# Nanobody substitutions against a Pseudomonas acyl carrier protein

Target, acyl carrier protein from Pseudomonas: MNRNEIQQHVFNTIGRILVDKSEIHEDSSFKDLMLDEDDVNELFKQLQDDYGFEFPAAVKLRAVEKPEELILPMLVDLILMLKKDQPKRSGEKTEGTSKE

Starting nanobody, numbered sequentially along the chain: QVQLVESGGGLVQAGGSLRLSCAASGRGFIIILSGWFRQAPGKERDIVAAISPEEDYTYYADSVKGRFTISRDNAKNTVYLQMNSLKPEDTAVYYCNAHVQREDEEDLYPSWGQGTQVTVSS

Folding the sequences together gives this model.
Amino acid sequence: MNRNEIQQHVFNTIGRILVDKSEIHEDSSFKDLMLDEDDVNELFKQLQDDYGFEFPAAVKLRAVEKPEELILPMLVDLILMLKKDQPKRSGEKTEGTSKE
Amino acid sequence: QVQLVESGGGLVQAGGSLRLSCAASGRGFIIILSGWFRQAPGKERDIVAAISPEEDYTYYADSVKGRFTISRDNAKNTVYLQMNSLKPEDTAVYYCNAHVQREDEEDLYPSWGQGTQVTVSS
């Protein structure tokens, strides 16, 4: 999964959580998204489940206590840093981003 | 294969400084150096600092903010961690991290160095 696929998945996940929401921008902070603590916990739980890792506790705490200091590009890059290697598919395709 | 080689660790007195370096190599791969983690005895590996691919932003753990600085030199394929005002609590093995992609594939995965020991004495 490449960075664009992760970014899109993060956007889609936030979009599902924010039933009645503001627009999500590429560089939105957690403050801009107006996520409450339950939404933040739900978001991190889903991303951790999807990518097979745990975010450091300090990152989750920052998202709640200093939401202006955690922007979406940083969250995407943290996922890239921490995700487990995905097994090569055994006949199943990953979500397709364009291949060149 | 991809190789990440950390250097610059050692023993230093509290209040001192160290500069860690991580150099990456790997023919047939795209390698993006992205951050530093550390692992103290009996603890899990935890994030210390991260830097975006384009250096638009940096992340620092609260415990190191203002004391540590991450930087990257893409021409040398090297990431640095400048550690100032070191405390005994900073004692850990420090690991650099990269995102790697084979040139013929779309998938990215993390790669880690072997680690370099930093010991801060009182």

All structures and outcomes were computed, not measured experimentally.

## Trial 1: Tyr57→Ile

Tyr57→Ile in CDR2 weakened predicted binding relative to the starting design, the first incumbent. The tyrosine had rested against target Ile71, Pro73, Met74 and Asp77, hydrogen bonding to Asp77 and the backbone of Pro73 and Met74. The variant could not be placed reliably, perhaps because isoleucine has no hydroxyl to supply those bonds.

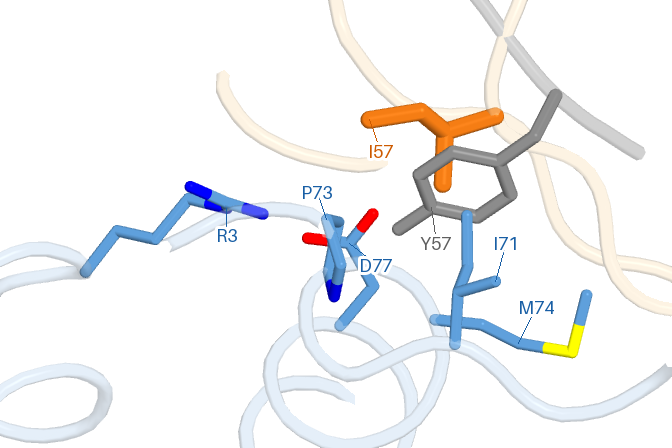
Tyr57→Ile near target Ile71, Pro73, Met74 and Asp77, with the old side chain gray, the new one orange and target residues blue. These views use one predicted model apiece and draw its polar contacts as dashes; the text counts only contacts that most of the models share.

## Trial 2: Asp107→Ser/Leu108→Asp/Pro110→Tyr

With Asp107→Ser/Leu108→Asp/Pro110→Tyr in CDR3, predicted affinity decreased. Binder Asp107 and Leu108 had both hydrogen bonded to the backbone of target Met1, and the leucine also lay against target Asn2 and Leu80. Pro110 had made only marginal contact. No dependable complex emerged; a charge beside the hydrophobic Leu80 was one plausible cause.

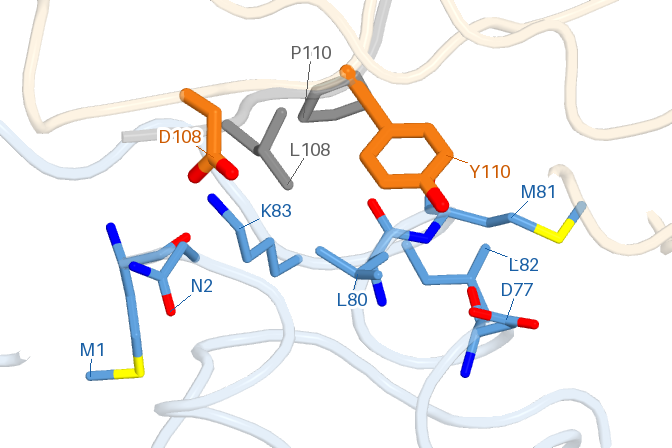
Leu108→Asp and Pro110→Tyr, overlaid on the incumbent's pose, near target Met1, Asn2, Leu80 and Met81.

## Trial 3: Tyr59→His/Glu106→Asp/Pro110→Gly

Computed binding went down after Tyr59→His/Glu106→Asp/Pro110→Gly. Binder Tyr59, in CDR2, had covered target Val59, Arg62 and Met74, while Glu106 in CDR3 had hydrogen bonded to target Asn2. The variant's position was uncertain. Histidine offers a smaller, more polar ring, aspartate a shorter reach and glycine a looser backbone, and any of these could have contributed.

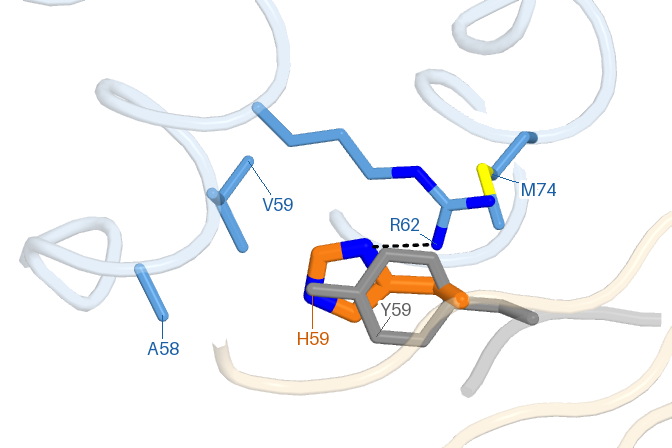
Tyr59→His beside target Ala58, Val59, Arg62 and Met74.

## Trial 4: Pro53→Trp/Glu106→Asn/Pro110→Tyr

Pro53→Trp/Glu106→Asn/Pro110→Tyr left predicted binding essentially unchanged, and the incumbent was retained. In a shifted pose, binder Tyr110 lay along target Gln86 to Arg89 and made backbone hydrogen bonds with Lys88 and Ser90. Trp53 in CDR2 found no lasting partner, and Asn106 only grazed target Asn2. The bonds from binder Tyr57 to target Met74 and from binder Leu108 to target Met1 disappeared, so gains and losses may have cancelled.

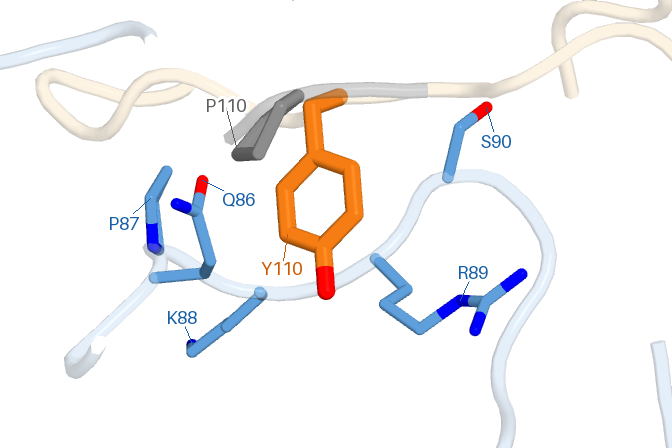
Pro110→Tyr beside target Gln86 to Ser90, with the old binder overlaid on the new pose.

## Trial 5: Ile32→Asp/Leu33→Val/His99→Ile

Predicted binding was stronger with Ile32→Asp/Leu33→Val/His99→Ile, which became the incumbent. Neither CDR1 position, 32 or 33, had engaged the target consistently before. Asp32 now formed a salt bridge with target Arg3, despite the nearby negative charge of target Asp77, and Val33 contacted Asp77 and Met81. In CDR3, Ile99 gave up the histidine's hydrogen bond to the backbone of target Leu80 but lay against both Leu80 and Met81.

Elsewhere, binder Asp107 settled against target Met1, and binder Tyr57 lost its hydrogen bonds to the target backbone. The new charge pair and nonpolar contacts probably outweighed the lost bonds, although no single substitution could be credited.

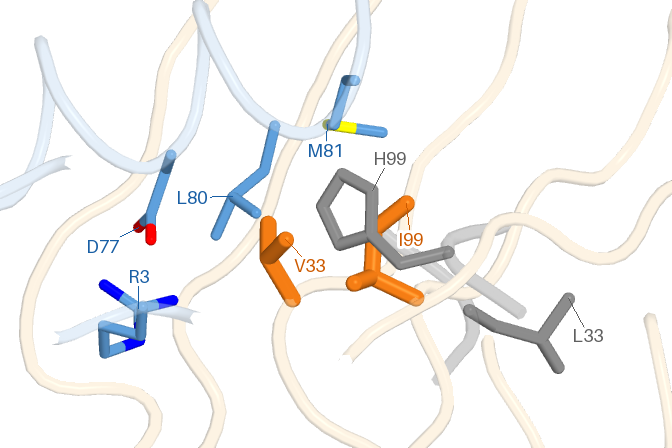
His99→Ile and Leu33→Val near target Arg3, Asp77, Leu80 and Met81.

## Trial 6: Asp32→Ile/Ser34→Asp/Leu108→Tyr

Asp32→Ile/Ser34→Asp/Leu108→Tyr reduced predicted binding. Binder Ile32 could not keep the salt bridge to target Arg3, and Asp34 lost the serine's faint contact with target Met81. Tyr108 merely brushed target Leu80, where the leucine had fitted against Arg3 and Leu80. The pose moved, and binder residues 107 and 108 both released target Met1, suggesting that the grip on the target's N terminus mattered.

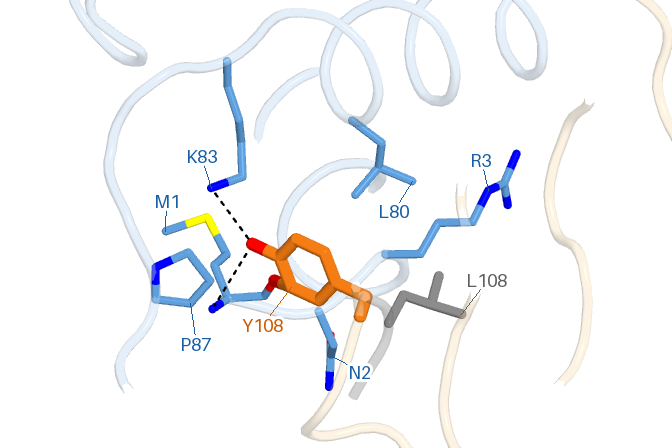
Leu108→Tyr near target Met1, Arg3 and Leu80.

## Trial 7: Val33→Ile/Asp107→Ser/Leu108→Ser

After Val33→Ile/Asp107→Ser/Leu108→Ser, predicted affinity decreased sharply. No binding mode was well defined. The two serines may have been too small to replace the binder's contacts with target Met1, Arg3 and Leu80, while Ile33 added bulk where valine had met target Asp77 and Met81.

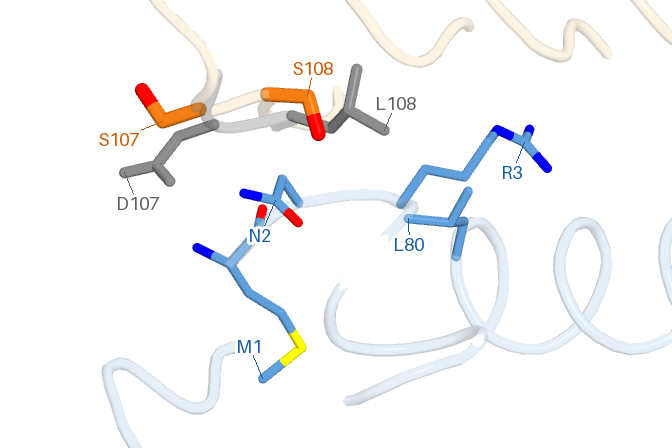
Leu108→Ser and Asp107→Ser, overlaid on the incumbent's pose, near target Met1, Arg3 and Leu80.

## Trial 8: Asp32→Thr/Tyr57→His/Leu108→Ile

Asp32→Thr/Tyr57→His/Leu108→Ile was predicted to be very harmful. The substitutions removed the charge paired with target Arg3, put a polar ring beside target Ile71, Pro73 and Met74, and moved the branch point of the side chain facing target Leu80. Without a trustworthy model of the complex, their effects could not be separated.

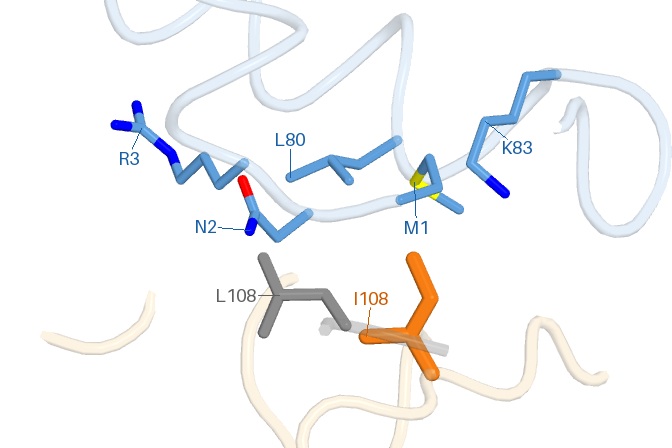
Leu108→Ile near target Met1, Arg3 and Leu80.

## Trial 9: Asn97→His/Ile99→Val/Asp107→Tyr

The CDR3 combination Asn97→His/Ile99→Val/Asp107→Tyr made predicted binding much weaker. Binder Asn97 and Ile99 had both touched target Met81, and Asp107 had held target Met1. The variant did not dock convincingly. Rings at 97 and 107 may have crowded those partners, while valine offered less surface to target Leu80 and Met81.

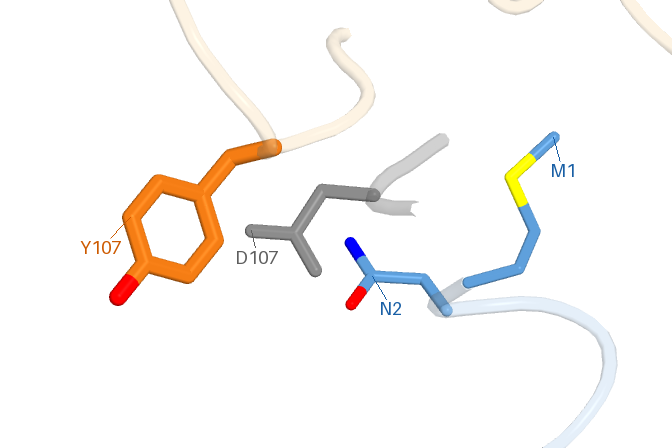
Asp107→Tyr beside target Met1 and Asn2.

## Trial 10: Asn97→Tyr

With Asn97→Tyr alone, computed binding went down steeply. The binder's asparagine had sat against target Met81, and replacing it was enough to leave the arrangement of the complex in doubt. There was probably too little room there for an aromatic ring.

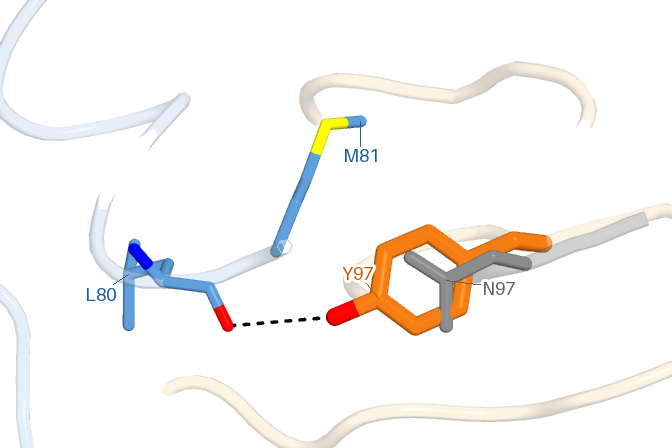
Asn97→Tyr beside target Leu80 and Met81.

## Trial 11: Gly35→Asp/Thr58→Ser/Tyr59→Phe

Gly35→Asp/Thr58→Ser/Tyr59→Phe greatly reduced predicted binding. Binder Gly35 in CDR1 and Thr58 in CDR2 had been only just in reach of target Met81 and Met74, respectively, and the variant had no reliable pose. Phenylalanine kept the ring that had covered target Val59, Arg62 and Met74, so the new charge near Met81 was a likelier, though unproven, cause.

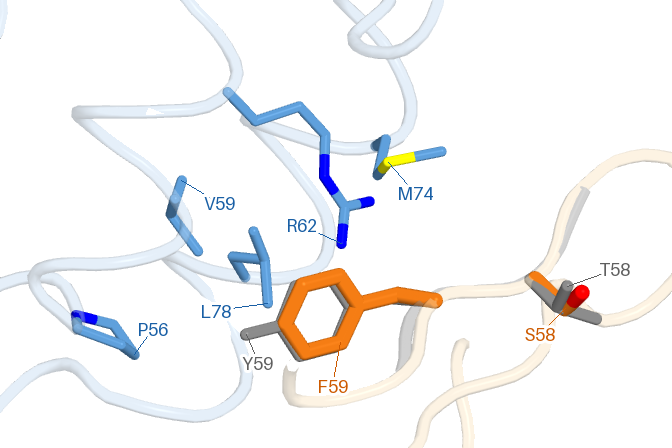
Tyr59→Phe and Thr58→Ser, overlaid on the incumbent's pose, near target Val59, Arg62 and Met74.

## Trial 12: Glu106→Tyr

Predicted affinity decreased with Glu106→Tyr. Both side chains made only glancing contact with target Asn2, so the ring added no useful surface. The neighboring binder Asp107 no longer rested against target Met1, which hinted at a disturbance of the loop, but the contacts explained little more.

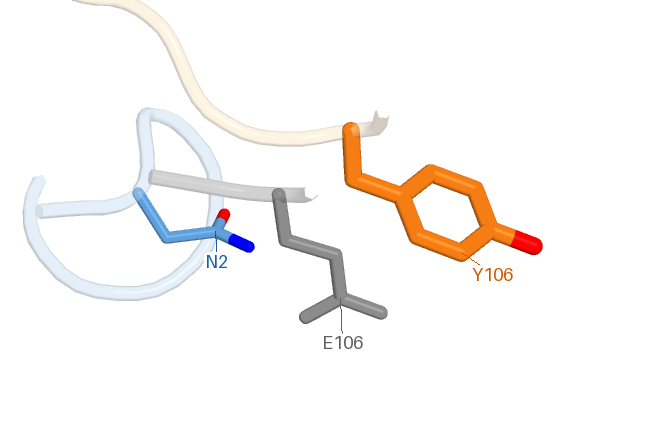
Glu106→Tyr beside target Asn2.

## Trial 13: Tyr59→Asp

Tyr59→Asp gave far weaker predicted binding. The binder's ring had spanned target Val59, Arg62 and Met74, and the variant could not be positioned with confidence. Although aspartate can pair with arginine, this site appeared to need a broad nonpolar surface more than a complementary charge.

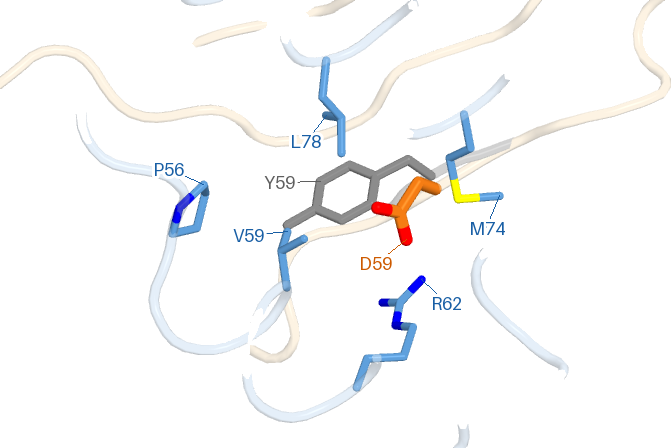
Tyr59→Asp, overlaid on the incumbent's pose, near target Val59, Arg62, Met74 and Leu78.

## Trial 14: Tyr57→Met/Asn97→Tyr/Glu106→Gln

For Tyr57→Met/Asn97→Tyr/Glu106→Gln, computed binding went down markedly. The complex was again poorly defined. Tyrosine at binder position 97, beside target Met81, had produced a similar result by itself. Little could therefore be inferred about methionine facing target Ile71, Pro73 and Met74, or glutamine near target Asn2.

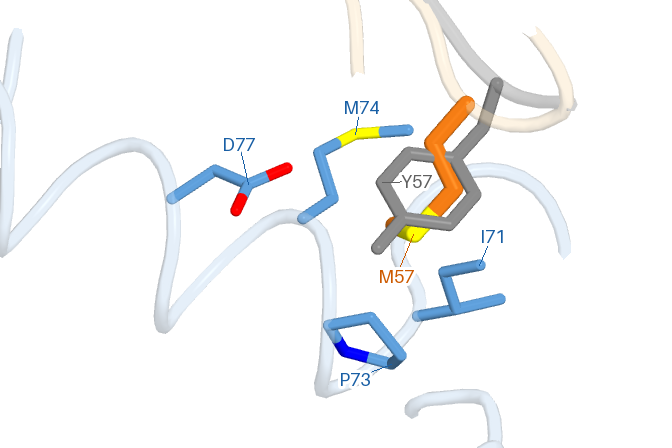
Tyr57→Met, overlaid on the incumbent's pose, near target Ile71, Pro73, Met74 and Asp77.

## Trial 15: Asp32→Asn/Tyr59→Ser/Asp107→Lys

Asp32→Asn/Tyr59→Ser/Asp107→Lys strongly decreased predicted affinity. No credible pose was found, and each substitution had a possible cost. Asparagine neutralized the partner of target Arg3, serine removed the ring over target Val59 and Met74, and lysine reversed the charge beside target Met1.

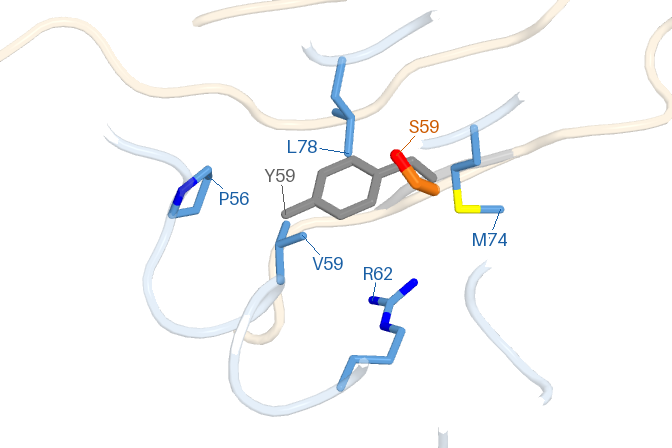
Tyr59→Ser, overlaid on the incumbent's pose, near target Val59, Arg62 and Met74.

## Trial 16: Tyr57→Ile

Tyr57→Ile, made on the design from trial 5, greatly improved predicted binding and was carried forward. Isoleucine contacted target Ile71, Pro73 and Met74, just as the tyrosine had. Binder Val33 gained contact with target Leu80, while binder Asp107 eased away from target Met1.

The same substitution had been predicted to be harmful in trial 1, when the tyrosine was still hydrogen bonded to the target. Here it supplied only nonpolar contact, which a compact aliphatic side chain could presumably provide without an unpaired hydroxyl. The contacts did not fully account for the size of the gain.

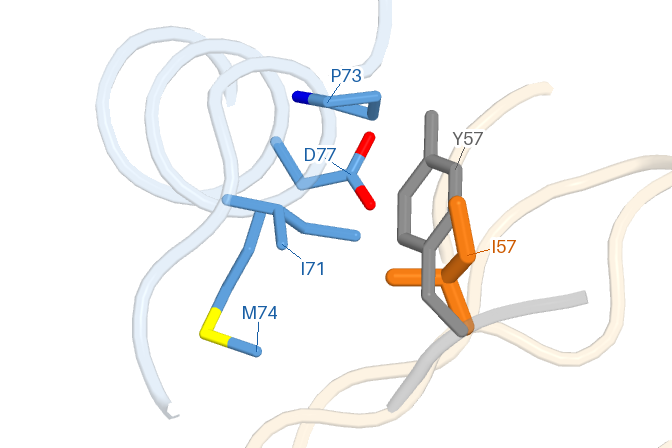
Tyr57→Ile near target Ile71, Pro73, Met74 and Asp77, with the old binder overlaid on the new pose.

## Trial 17: Asn97→Glu

Asn97→Glu was predicted to be strongly harmful. The variant's placement was unresolved. Glutamate is longer than asparagine and would bring a charge against the nonpolar target Met81. Together with the histidine and tyrosine variants, this suggested that binder position 97 needed a small, neutral residue.

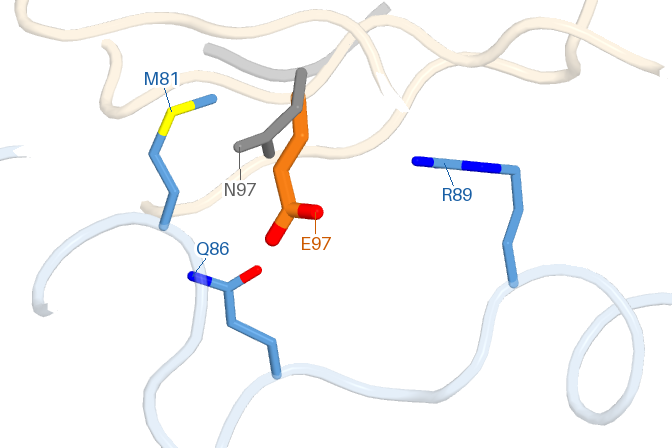
Asn97→Glu, overlaid on the incumbent's pose, near target Met81, Gln86 and Arg89.

## Trial 18: Tyr59→Trp/Ile99→Leu/Pro110→Ser

With Tyr59→Trp/Ile99→Leu/Pro110→Ser, predicted affinity increased, and this variant became the incumbent. Binder Trp59 kept the tyrosine's contacts with target Val59 and Met74, and exchanged Leu78 for Ala58 and Arg62. Leu99 reached target Asp77 as well as Leu80 and Met81. Ser110 lay against target Met81 and hydrogen bonded to its backbone, which proline, lacking a donor, could not do.

The pose shifted, allowing framework Asp46 to hydrogen bond to the backbone of target Ala57 and Ala58. Binder Asp32 escaped the like charge of target Asp77, while binder Val33 and Ile57 lost target Leu80 and Ile71, respectively. Broader coverage and new hydrogen bonds probably both helped, but none of the substitutions was tested alone.

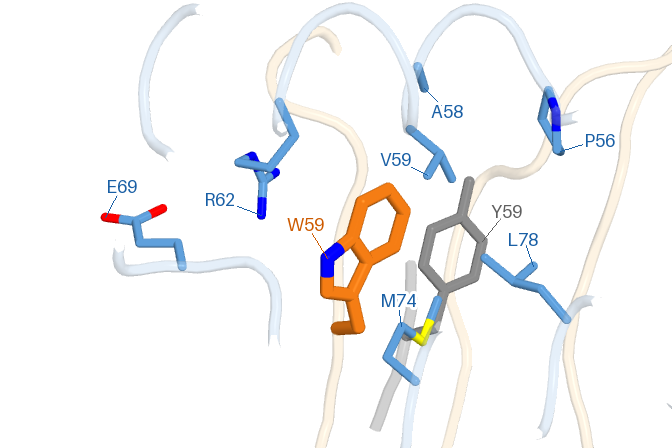
Tyr59→Trp near target Ala58, Val59, Arg62, Met74 and Leu78.

## Trial 19: Asp32→Ser/Val33→Leu/Leu99→Phe

Predicted binding was much weaker after Asp32→Ser/Val33→Leu/Leu99→Phe. The model gave no dependable orientation. Serine could not form the salt bridge with target Arg3, and enlarging binder residues 33 and 99 together may have overfilled the space around target Met81.

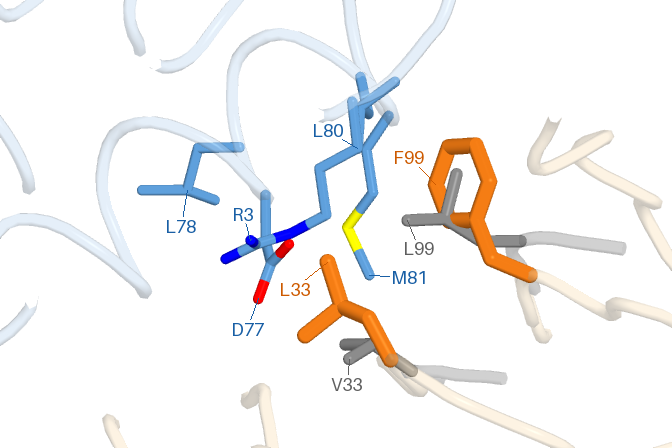
Leu99→Phe and Val33→Leu near target Arg3, Asp77, Leu80 and Met81.

## The resulting design and the target's preferences

The best design came from trial 18 and carried Ile32→Asp/Leu33→Val/Tyr57→Ile/Tyr59→Trp/His99→Leu/Pro110→Ser. Its predicted binding was far stronger than that of the starting nanobody, and its interface was modelled with confidence.

Final nanobody: QVQLVESGGGLVQAGGSLRLSCAASGRGFIIDVSGWFRQAPGKERDIVAAISPEEDITWYADSVKGRFTISRDNAKNTVYLQMNSLKPEDTAVYYCNALVQREDEEDLYSSWGQGTQVTVSS

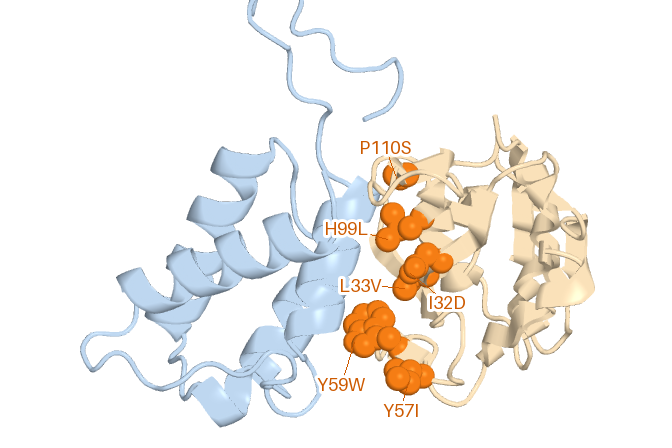
The final complex, with the target pale blue, the binder pale orange and side chains that differ from the start as orange spheres.

The predictions favored close, largely nonpolar coverage of target Leu80, Met81 and Leu82. The binder supplied this with aliphatic residues at 33, 99 and 108, a small neutral Asn97, and framework Phe37 and Trp112, while Ser110 added a hydrogen bond to the target backbone. Around target Val59 and Met74, they favored a large aromatic at binder position 59. Isoleucine was preferred at binder position 57 once the tyrosine's hydrogen bonds had gone, although it was not among the main contacts of the final model.

Polar contacts flanked these patches. Binder Asp32 paired with target Arg3, and binder Asp107 and Leu108 held the backbone of target Met1. In the framework, Asp46 bonded to the backbone of target Ala57 and Ala58, Asp62 paired with target Arg62 and Lys66, and Lys65 paired with target Glu69.

Single substitutions argued against a bulky or acidic residue at binder position 97, aspartate at 59 and tyrosine at 106. With less certainty, because other changes accompanied them, the predictions also disfavored removing the charge at 32 or replacing Asp107 or Leu108.